# Substitutions in a nanobody designed against a YqaJ domain protein

The starting design was a 120-residue nanobody (VHH), modelled with all three CDR loops against a YqaJ viral recombinase domain-containing protein from Alphaproteobacteria. Every structure and binding effect described here was computed rather than measured.

Target sequence: MIDASSFSSRHNAFWSNYTPTSEHYVRRINLEYAERWSPPLDKPMVPIRAALVAELAFARVCAKLSDIQADKIENIALADARRRMRPLLQDPLTLDHSITPEEDSQTSHMERILHSFFISKKKRIITRPVFAGCGYIDTSEGDIVIGGCLYEIKTVDRPFRSMDVRQLITYCALNNQSKQFDITNIGIINPRRGLYFEASVDAVSYEISGVSIQNLYDFIVHAISSGDISR

Starting nanobody sequence: QGQLVESGGGLVQPGGSLRLSCADAGSIDGILYMGWYRQAPGKERELVARIFLVGIAEYADFVKGRFTISRDNAKSTLYLQMNSLKPEDTAMYYCAKRLKISLTRAETYWGQGTRVTVSA

The two are predicted to dock like this:
């Protein structure tokens, strides 16, 4: 049993076979299709702390959208961000260090621009959607659904990659089986860079695979249900 | 569609001030940012300042505190307060907005421009 994130970042033979044009598409996303909605942060920091700060910013937004009392948001969000990151690290001790003034400044910036982005859509918001598992993929948590668009929030300072698209399509395939959410679009958001990308799942499927989104969902569900990808 | 109409340009001495205005008759739905660009004769159009929907402003390096961009949402008007003007600020100044017109496309809409001349 693996999670959707692991499936999307591994099993390169499957992804190469069924989505052969994904690298070309992602290059075009980075060069042409991504849009800027905020200035980028221009001060680098240690990658683990940069990821914590981005996760904390998103956790603060989720708490705010859940009507958590304002004076409790910081403690709840920080505990949540640390809890989510701790299993991902070999040496998690740096997570327990206090948030510095510079880190808080970057967190507040990313919190502000994420919150503004989400509410500007003027659609129903579902934070931390939980997708029922399928086959070898366990129950998986996404970042946010707004209207019919599933977004992934990138916590690292890098360009968009094919694995980001794979992750979103995998969630959409799980959702196609479970029928939990009405998802027709995907998006990738990088708050540190102030960049985002959105597209319909139909357009994405055409660009990365040359087939319909329903065919692509069927390929994914078949692979994870039959065990062809278990190795 | 939205039309952008600039005003407030003119002739000013070095060290002087001008306030540019840009009236926006269009919808604000889907706005990513609004901004001021300038183009001197023989040069490419360059960003002067822009303000994002969230209210964060970004300035070109040459501005260095001399100009302030702002937007009055009630009046649908973008402003550029220009202080400590220098001869090298002489250019045609254009208002622009970048608007998300569909899920995958954004377009930039331009005004006609207002001339700023800074000379002794």
């Amino acid at each position: 049993m693996i999670d959707a994130s692991s499936f999307s970042s591994r099993h390169n033979a499957f992804w190469s076979n069924y989505t052969p044009t994904s690298e070309h598409y992602v290059r075009r996303i980075n060069l042409e299709y991504a849009e800027r909605w905020s200035p980028p942060l221009d001060k680098p920091m240690v990658p683990i702390r940069a990821a914590l700060v981005a996760e904390l910013a998103f956790a603060r937004v989720c708490a705010k959208l859940s009507d958590i009392q304002a004076d409790k948001i910081e403690n709840i969000a920080l505990a949540d961000a640390r809890r989510r990151m701790r299993p991902l690290l070999q040496d998690p001790l740096t997570l327990d260090h206090s948030i510095t003034p510079e880190e808080d400044s970057q967190t507040s910036h990313m919190e502000r621009i994420l919150h503004s982005f989400f509410i500007s859509k003027k659609k129903r918001i579902i934070t931390r959607p939980v997708f029922a598992g399928c086959g070898y993929i366990d129950t998986s948590e996404g970042d946010i659904v707004i209207g019919g668009c599933l977004y992934e929030i990138k916590t690292v300072d890098r360009p968009f990659r094919s694995m980001d698209v794979r992750q979103l399509i995998t969630y959409c395939a799980l959702n196609n089986q479970s029928k939990q959410f009405d998802i027709t679009n995907i998006g990738i958001i990088n708050p540190r860079r102030g960049l985002y990308f959105e597209a319909s799942v139909d357009a994405v499927s055409y660009e990365i695979s040359g087939v319909s989104i329903q065919n692509l969902y069927d390929f994914i569900v078949h692979a994870i249900s039959s065990g062809d990808i278990s190795r | 569609q939205g039309q952008l109409v600039e005003s407030g340009g003119g002739l000013v001495q070095p060290g002087g001030s001008l306030r540019l205005s840009c009236a926006d008759a269009g919808s604000i739905d889907g706005i990513l940012y609004m901004g001021w660009y300038r183009q001197a004769p023989g040069k490419e159009r360059e960003l002067v300042a822009r303000i994002f929907l969230v209210g964060i402003a970004e300035y070109a390096d040459f501005v260095k505190g001399r100009f302030t961009i702002s937007r009055d949402n009630a009046k649908s008007t973008l402003y550029l307060q220009m202080n400590s003007l220098k001869p090298e600020d002489t250019a045609m100044y254009y208002c622009a907005k970048r608007l998300k017109i569909s899920l995958t496309r954004a377009e930039t809409y331009w005004g006609q421009g207002t001339r700023v001349t800074v000379s002794a």

Residues are numbered sequentially along each chain, without an antibody scheme. In CDR1, L32 lay against target E35 and Y196. In CDR2, F52 covered the target loop from R36 to P39, while V54 sat against R112 and S116 on a target helix. In CDR3, R98 and K100 formed salt bridges with target E35 and E198, respectively, and L103 rested on the target's strands.

Each mutant was made from, and compared with, the parent sequence, meaning the best design up to that point.

## 1. G55D/S102G

The double mutant G55D/S102G was predicted to improve binding. In CDR2, D55 only grazed target R112, as the glycine had, although an acid near that arginine may offer some attraction. CDR3 position 102 had no stable contact before or after.

Nearby, binder T104 left target A199, settled against Y33 and hydrogen-bonded to the E198 backbone, perhaps because glycine let CDR3 bend differently. Binder V54 lost its packing on target R112, and binder K100 its hydrogen bond to target Y196. Neither substitution could be credited alone, and both were carried forward.

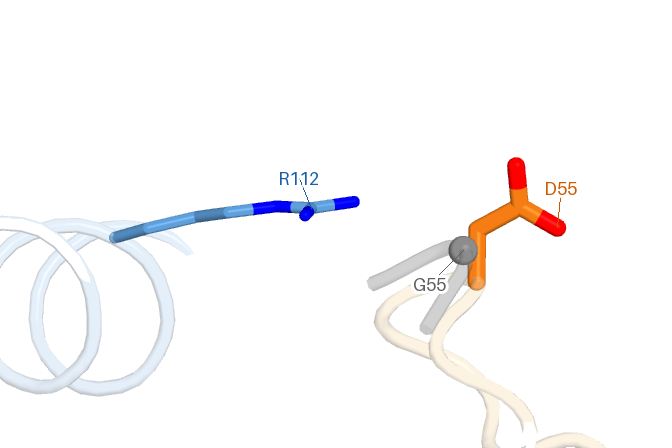
G55D beside target R112, with the old side chain in gray, the new one in orange and the target in blue. Only one of the repeated predictions is pictured each time, with dashes for its possible hydrogen bonds; the text counts only contacts that most of the models share.

## 2. V54I/A57E

V54I/A57E, both in CDR2, scored below the parent sequence and was dropped. V54 had made a backbone hydrogen bond with target R112, whereas the larger I54 leaned on I113 and S116 of that helix without the bond. Position 57 only brushed target P39 either way, and binder L32 lost contact with target Y196. The extra bulk may have shifted the nanobody, but the new glutamate could also have contributed.

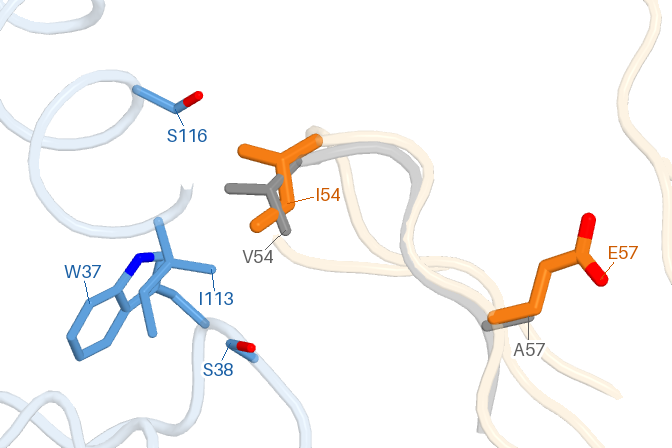
V54I/A57E with target W37, S38, I113 and S116.

## 3. A106G

In CDR3, A106G was predicted to strengthen binding, and it joined the parent sequence. Alanine had rested against target E35, while glycine made a backbone hydrogen bond with it. Removing the methyl group plausibly let the main chain approach this target loop. Binder K100 also came against E35, although binder T104 gave up its contacts with target Y33 and the E198 backbone.

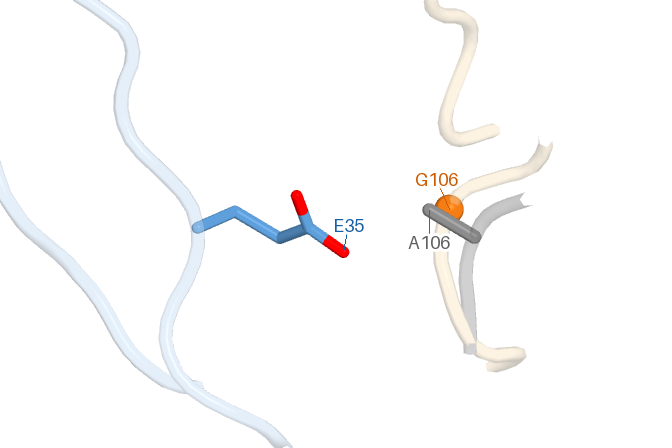
A106G next to target E35.

## 4. D29G

D29G left predicted binding about unchanged and was not kept. This CDR1 aspartate had only skimmed target K122, and glycine made no lasting contact. Binder L103 also slipped off target N185. Opposite charges at an exposed rim are screened by water, which may explain why the acid was dispensable.

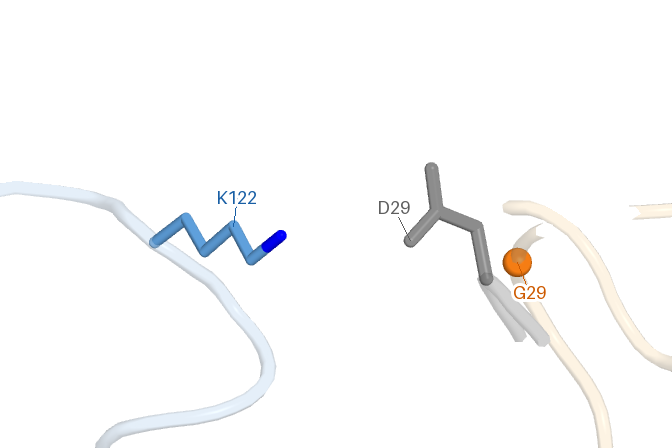
D29G and target K122.

## 5. L103P

The CDR3 substitution L103P was predicted to weaken binding, so leucine stayed. It had spanned target N185, E198, A199 and S200, but proline reached only A199. The salt bridge from binder K100 to target E198 also disappeared. Proline has a shorter reach and constrains the backbone, so it probably both covered less of the strands and disturbed the neighbouring part of CDR3.

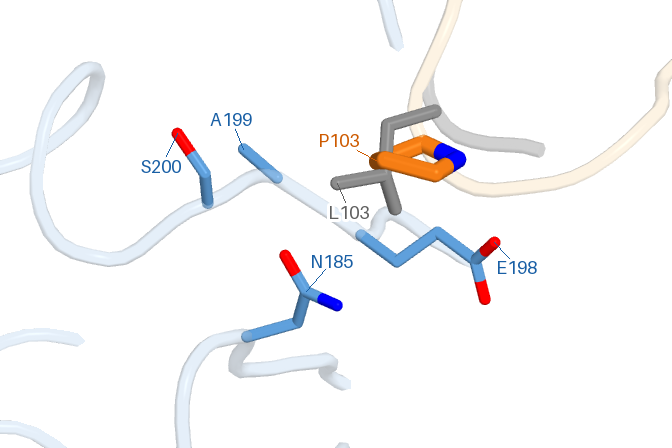
L103P with target N185, E198, A199 and S200.

## 6. D55Y

With D55Y, the mutant scored below the parent sequence and was set aside. Both side chains made only glancing contact with target R112, while binder K100 lost its packing against target Y196. Removing a negative charge near the arginine may have mattered, but the local contacts did not clearly explain the result.

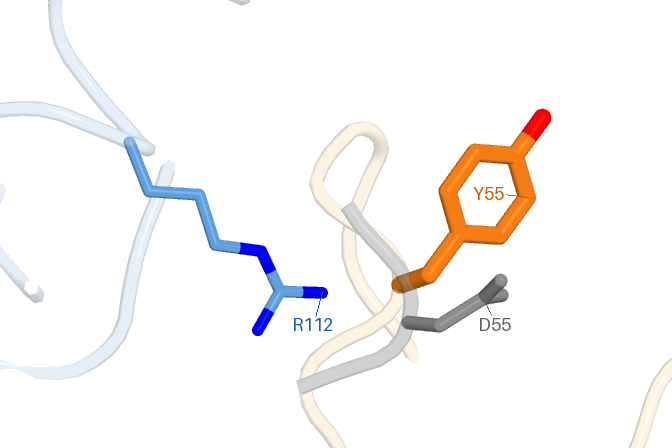
D55Y near target R112.

## 7. R105Q

R105Q scored about level with the parent sequence, which remained in place. The CDR3 arginine had been on the fringe of target E32, Y33 and E35, and glutamine held no consistent contact. Binder L103 again lost target N185. Despite the nearby acids, this positive charge apparently contributed little.

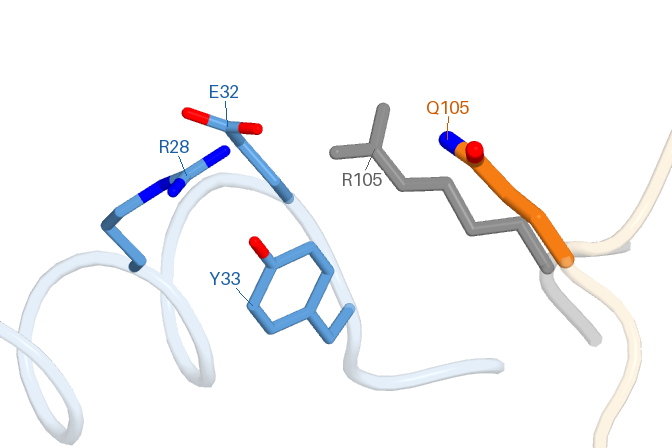
R105Q with target R28, E32 and Y33.

## 8. D29Q/R50M

Together, D29Q/R50M were predicted to impair binding, and neither was retained. D29 had been marginally in touch with target K122, and R50 in CDR2 had sat close to the like-charged target R36. Neither replacement engaged the target.

Relieving that repulsion might have been expected to help, and the contacts did not account for the decline. The tolerance of D29G cast suspicion on R50M, but glutamine is not glycine, and R50M was never tested alone.

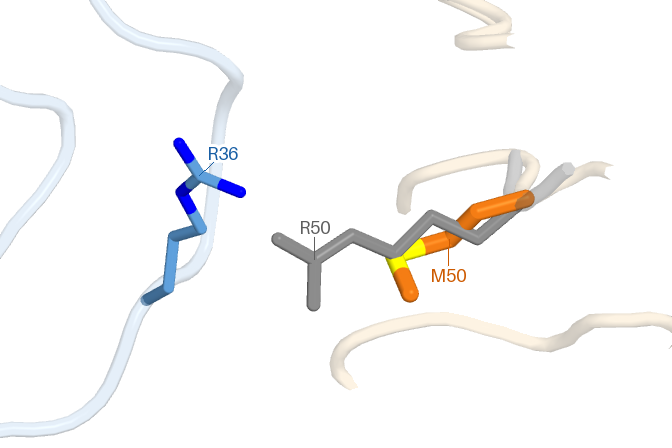
R50M beside target R36.

## 9. G102Y

For G102Y, predicted binding was essentially the same, and glycine was kept. G102 had scarcely reached target E198, whereas tyrosine lay against target K123, C149 and E198 and hydrogen-bonded to N185. Elsewhere, binder E58 lost target P39, binder L103 lost target S200, and binder G106 lost its hydrogen bond with target E35. The gains around the large ring seemed to be offset across the rest of the interface.

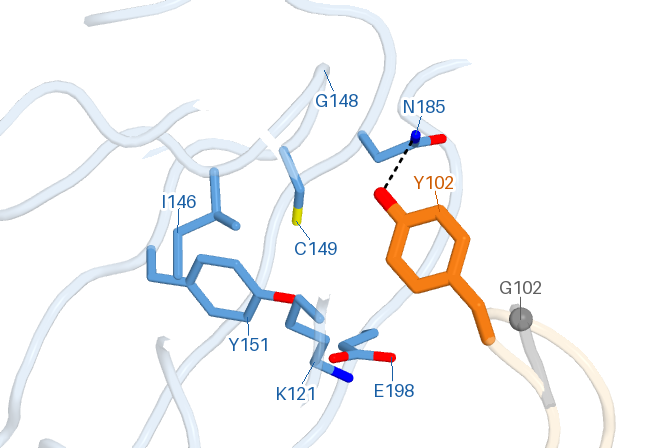
G102Y among target residues including C149, N185 and E198.

## 10. V54D

V54D was predicted to diminish binding sharply and was rejected. Valine had sat at the target helix, with a backbone hydrogen bond to R112. The mutant could not be placed reliably, so its contacts were unknown. An acid might look attractive near arginine, but this side chain probably faced a snug spot where stripping water from a charge would be costly.

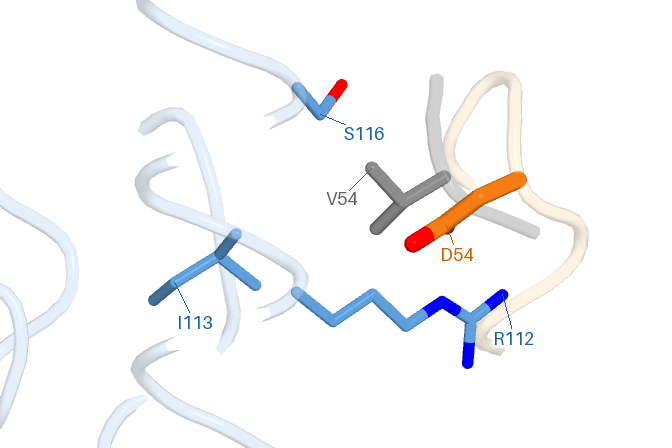
V54D laid onto the parent sequence's pose, with target R112, I113 and S116.

## 11. F52I

The CDR2 mutant F52I scored far below the parent sequence, so phenylalanine remained. Its ring had stretched across target R36, W37, S38 and P39, and with isoleucine no trustworthy binding arrangement emerged. Both residues are hydrophobic, which suggested that this target loop needed the broad, flat surface that a smaller, branched side chain could not supply.

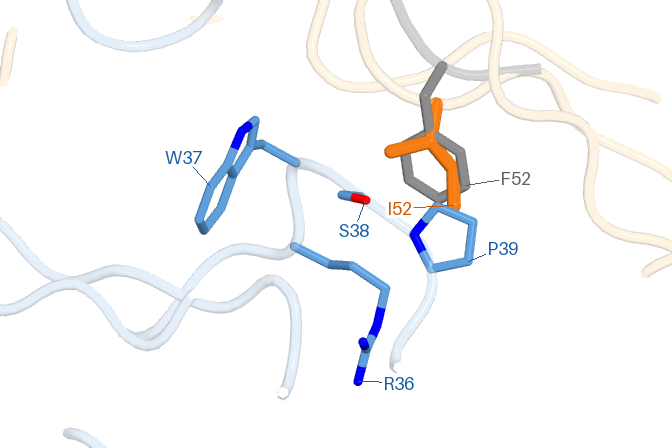
F52I superimposed on the parent sequence's pose, with target R36, W37, S38 and P39.

## 12. L53A

L53A was predicted to boost binding and became part of the parent sequence. Neither leucine nor alanine at this CDR2 position made a persistent target contact. The differences appeared in CDR3, where T104 regained target Y33 and its hydrogen bond to the E198 backbone, while K100 moved off target E35. Trimming the leucine may have let the nanobody seat differently, though any such effect was indirect.

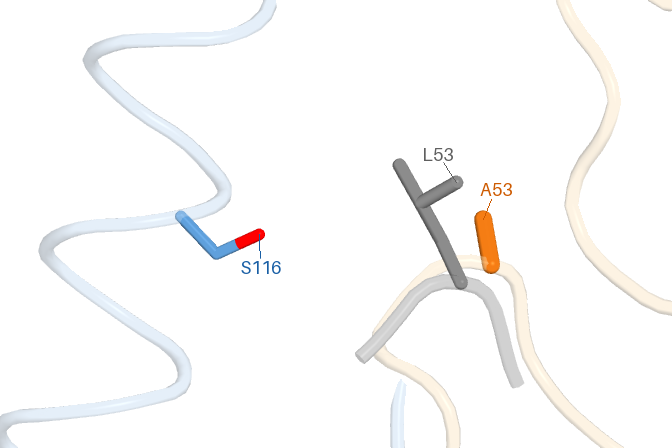
L53A with target S116.

## 13. T104R

T104R made no appreciable difference to predicted binding and was not adopted. Threonine had touched target Y33 and F197 and hydrogen-bonded to the E198 backbone, while arginine found no stable partner. Its CDR3 neighbours may have compensated, since K100 returned to target E35 and R105 came against target Y33.

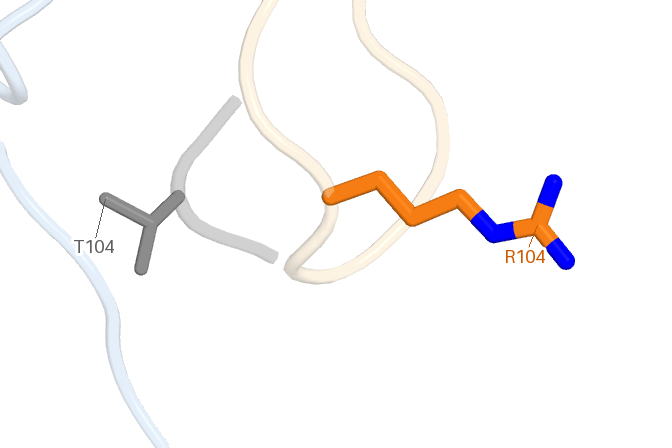
T104R with the old binder laid onto the new pose and no target residue near enough to draw.

## 14. L32D

In CDR1, L32D was predicted to weaken binding greatly, and it was discarded. Leucine had nestled against target E35 and Y196, but the mutant yielded no dependable model of the complex. Aspartate probably removed nonpolar contact with the tyrosine while bringing a negative charge up to the glutamate.

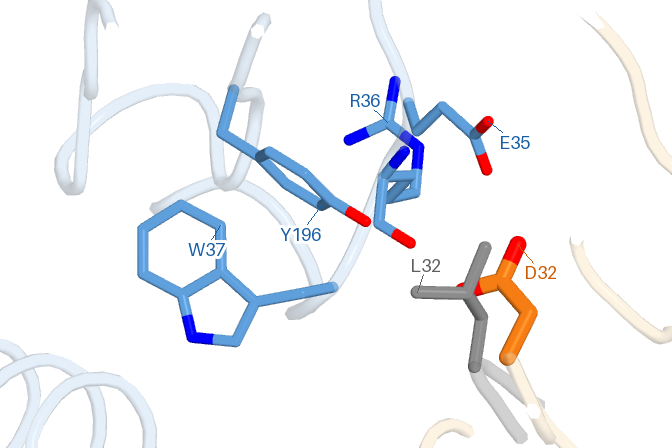
L32D with target E35, R36, W37 and Y196.

## The final design and what the target wants

The best design carried L53A/G55D/S102G/A106G. It scored far above the starting design, and its interface was predicted with confidence.

Final nanobody sequence: QGQLVESGGGLVQPGGSLRLSCADAGSIDGILYMGWYRQAPGKERELVARIFAVDIAEYADFVKGRFTISRDNAKSTLYLQMNSLKPEDTAMYYCAKRLKIGLTRGETYWGQGTRVTVSA

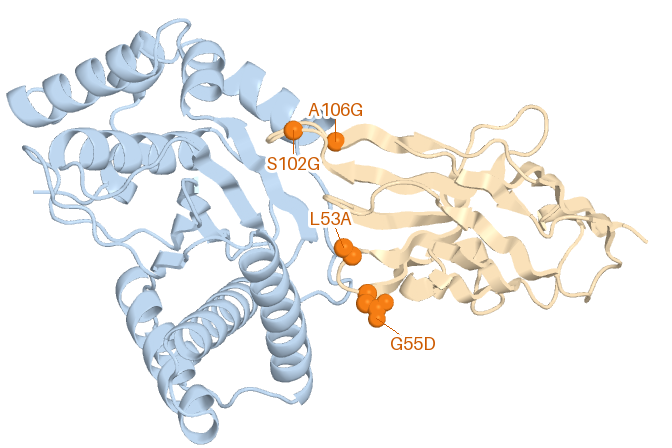
The whole final complex, with the target in pale blue, the binder in pale orange and side chains that differ from the start as orange spheres.

The predictions favored keeping a set of nonpolar anchors on the binder: leucine at 32 against target E35 and Y196, an aromatic ring at 52 across the target's R36 to P39 loop, a compact valine at 54 by the target helix, and leucine at 103 over the target strands. Binder R98 and K100 supplied positive partners for target E35 and E198, and binder I56 lay against target P39 and R112, although none of those binder positions was varied.

Around these anchors, the predictions favored small residues, namely alanine at 53 and glycine at 106, and preferred aspartate to tyrosine at 55. Binder positions 29, 102, 104 and 105 tolerated the single substitutions tried, even when contacts came or went.

The changes to avoid, by these predictions, were above all an acid at binder position 32 or 54 and isoleucine in place of the ring at 52, followed by proline at 103, tyrosine at 55 and the pairs V54I/A57E and D29Q/R50M.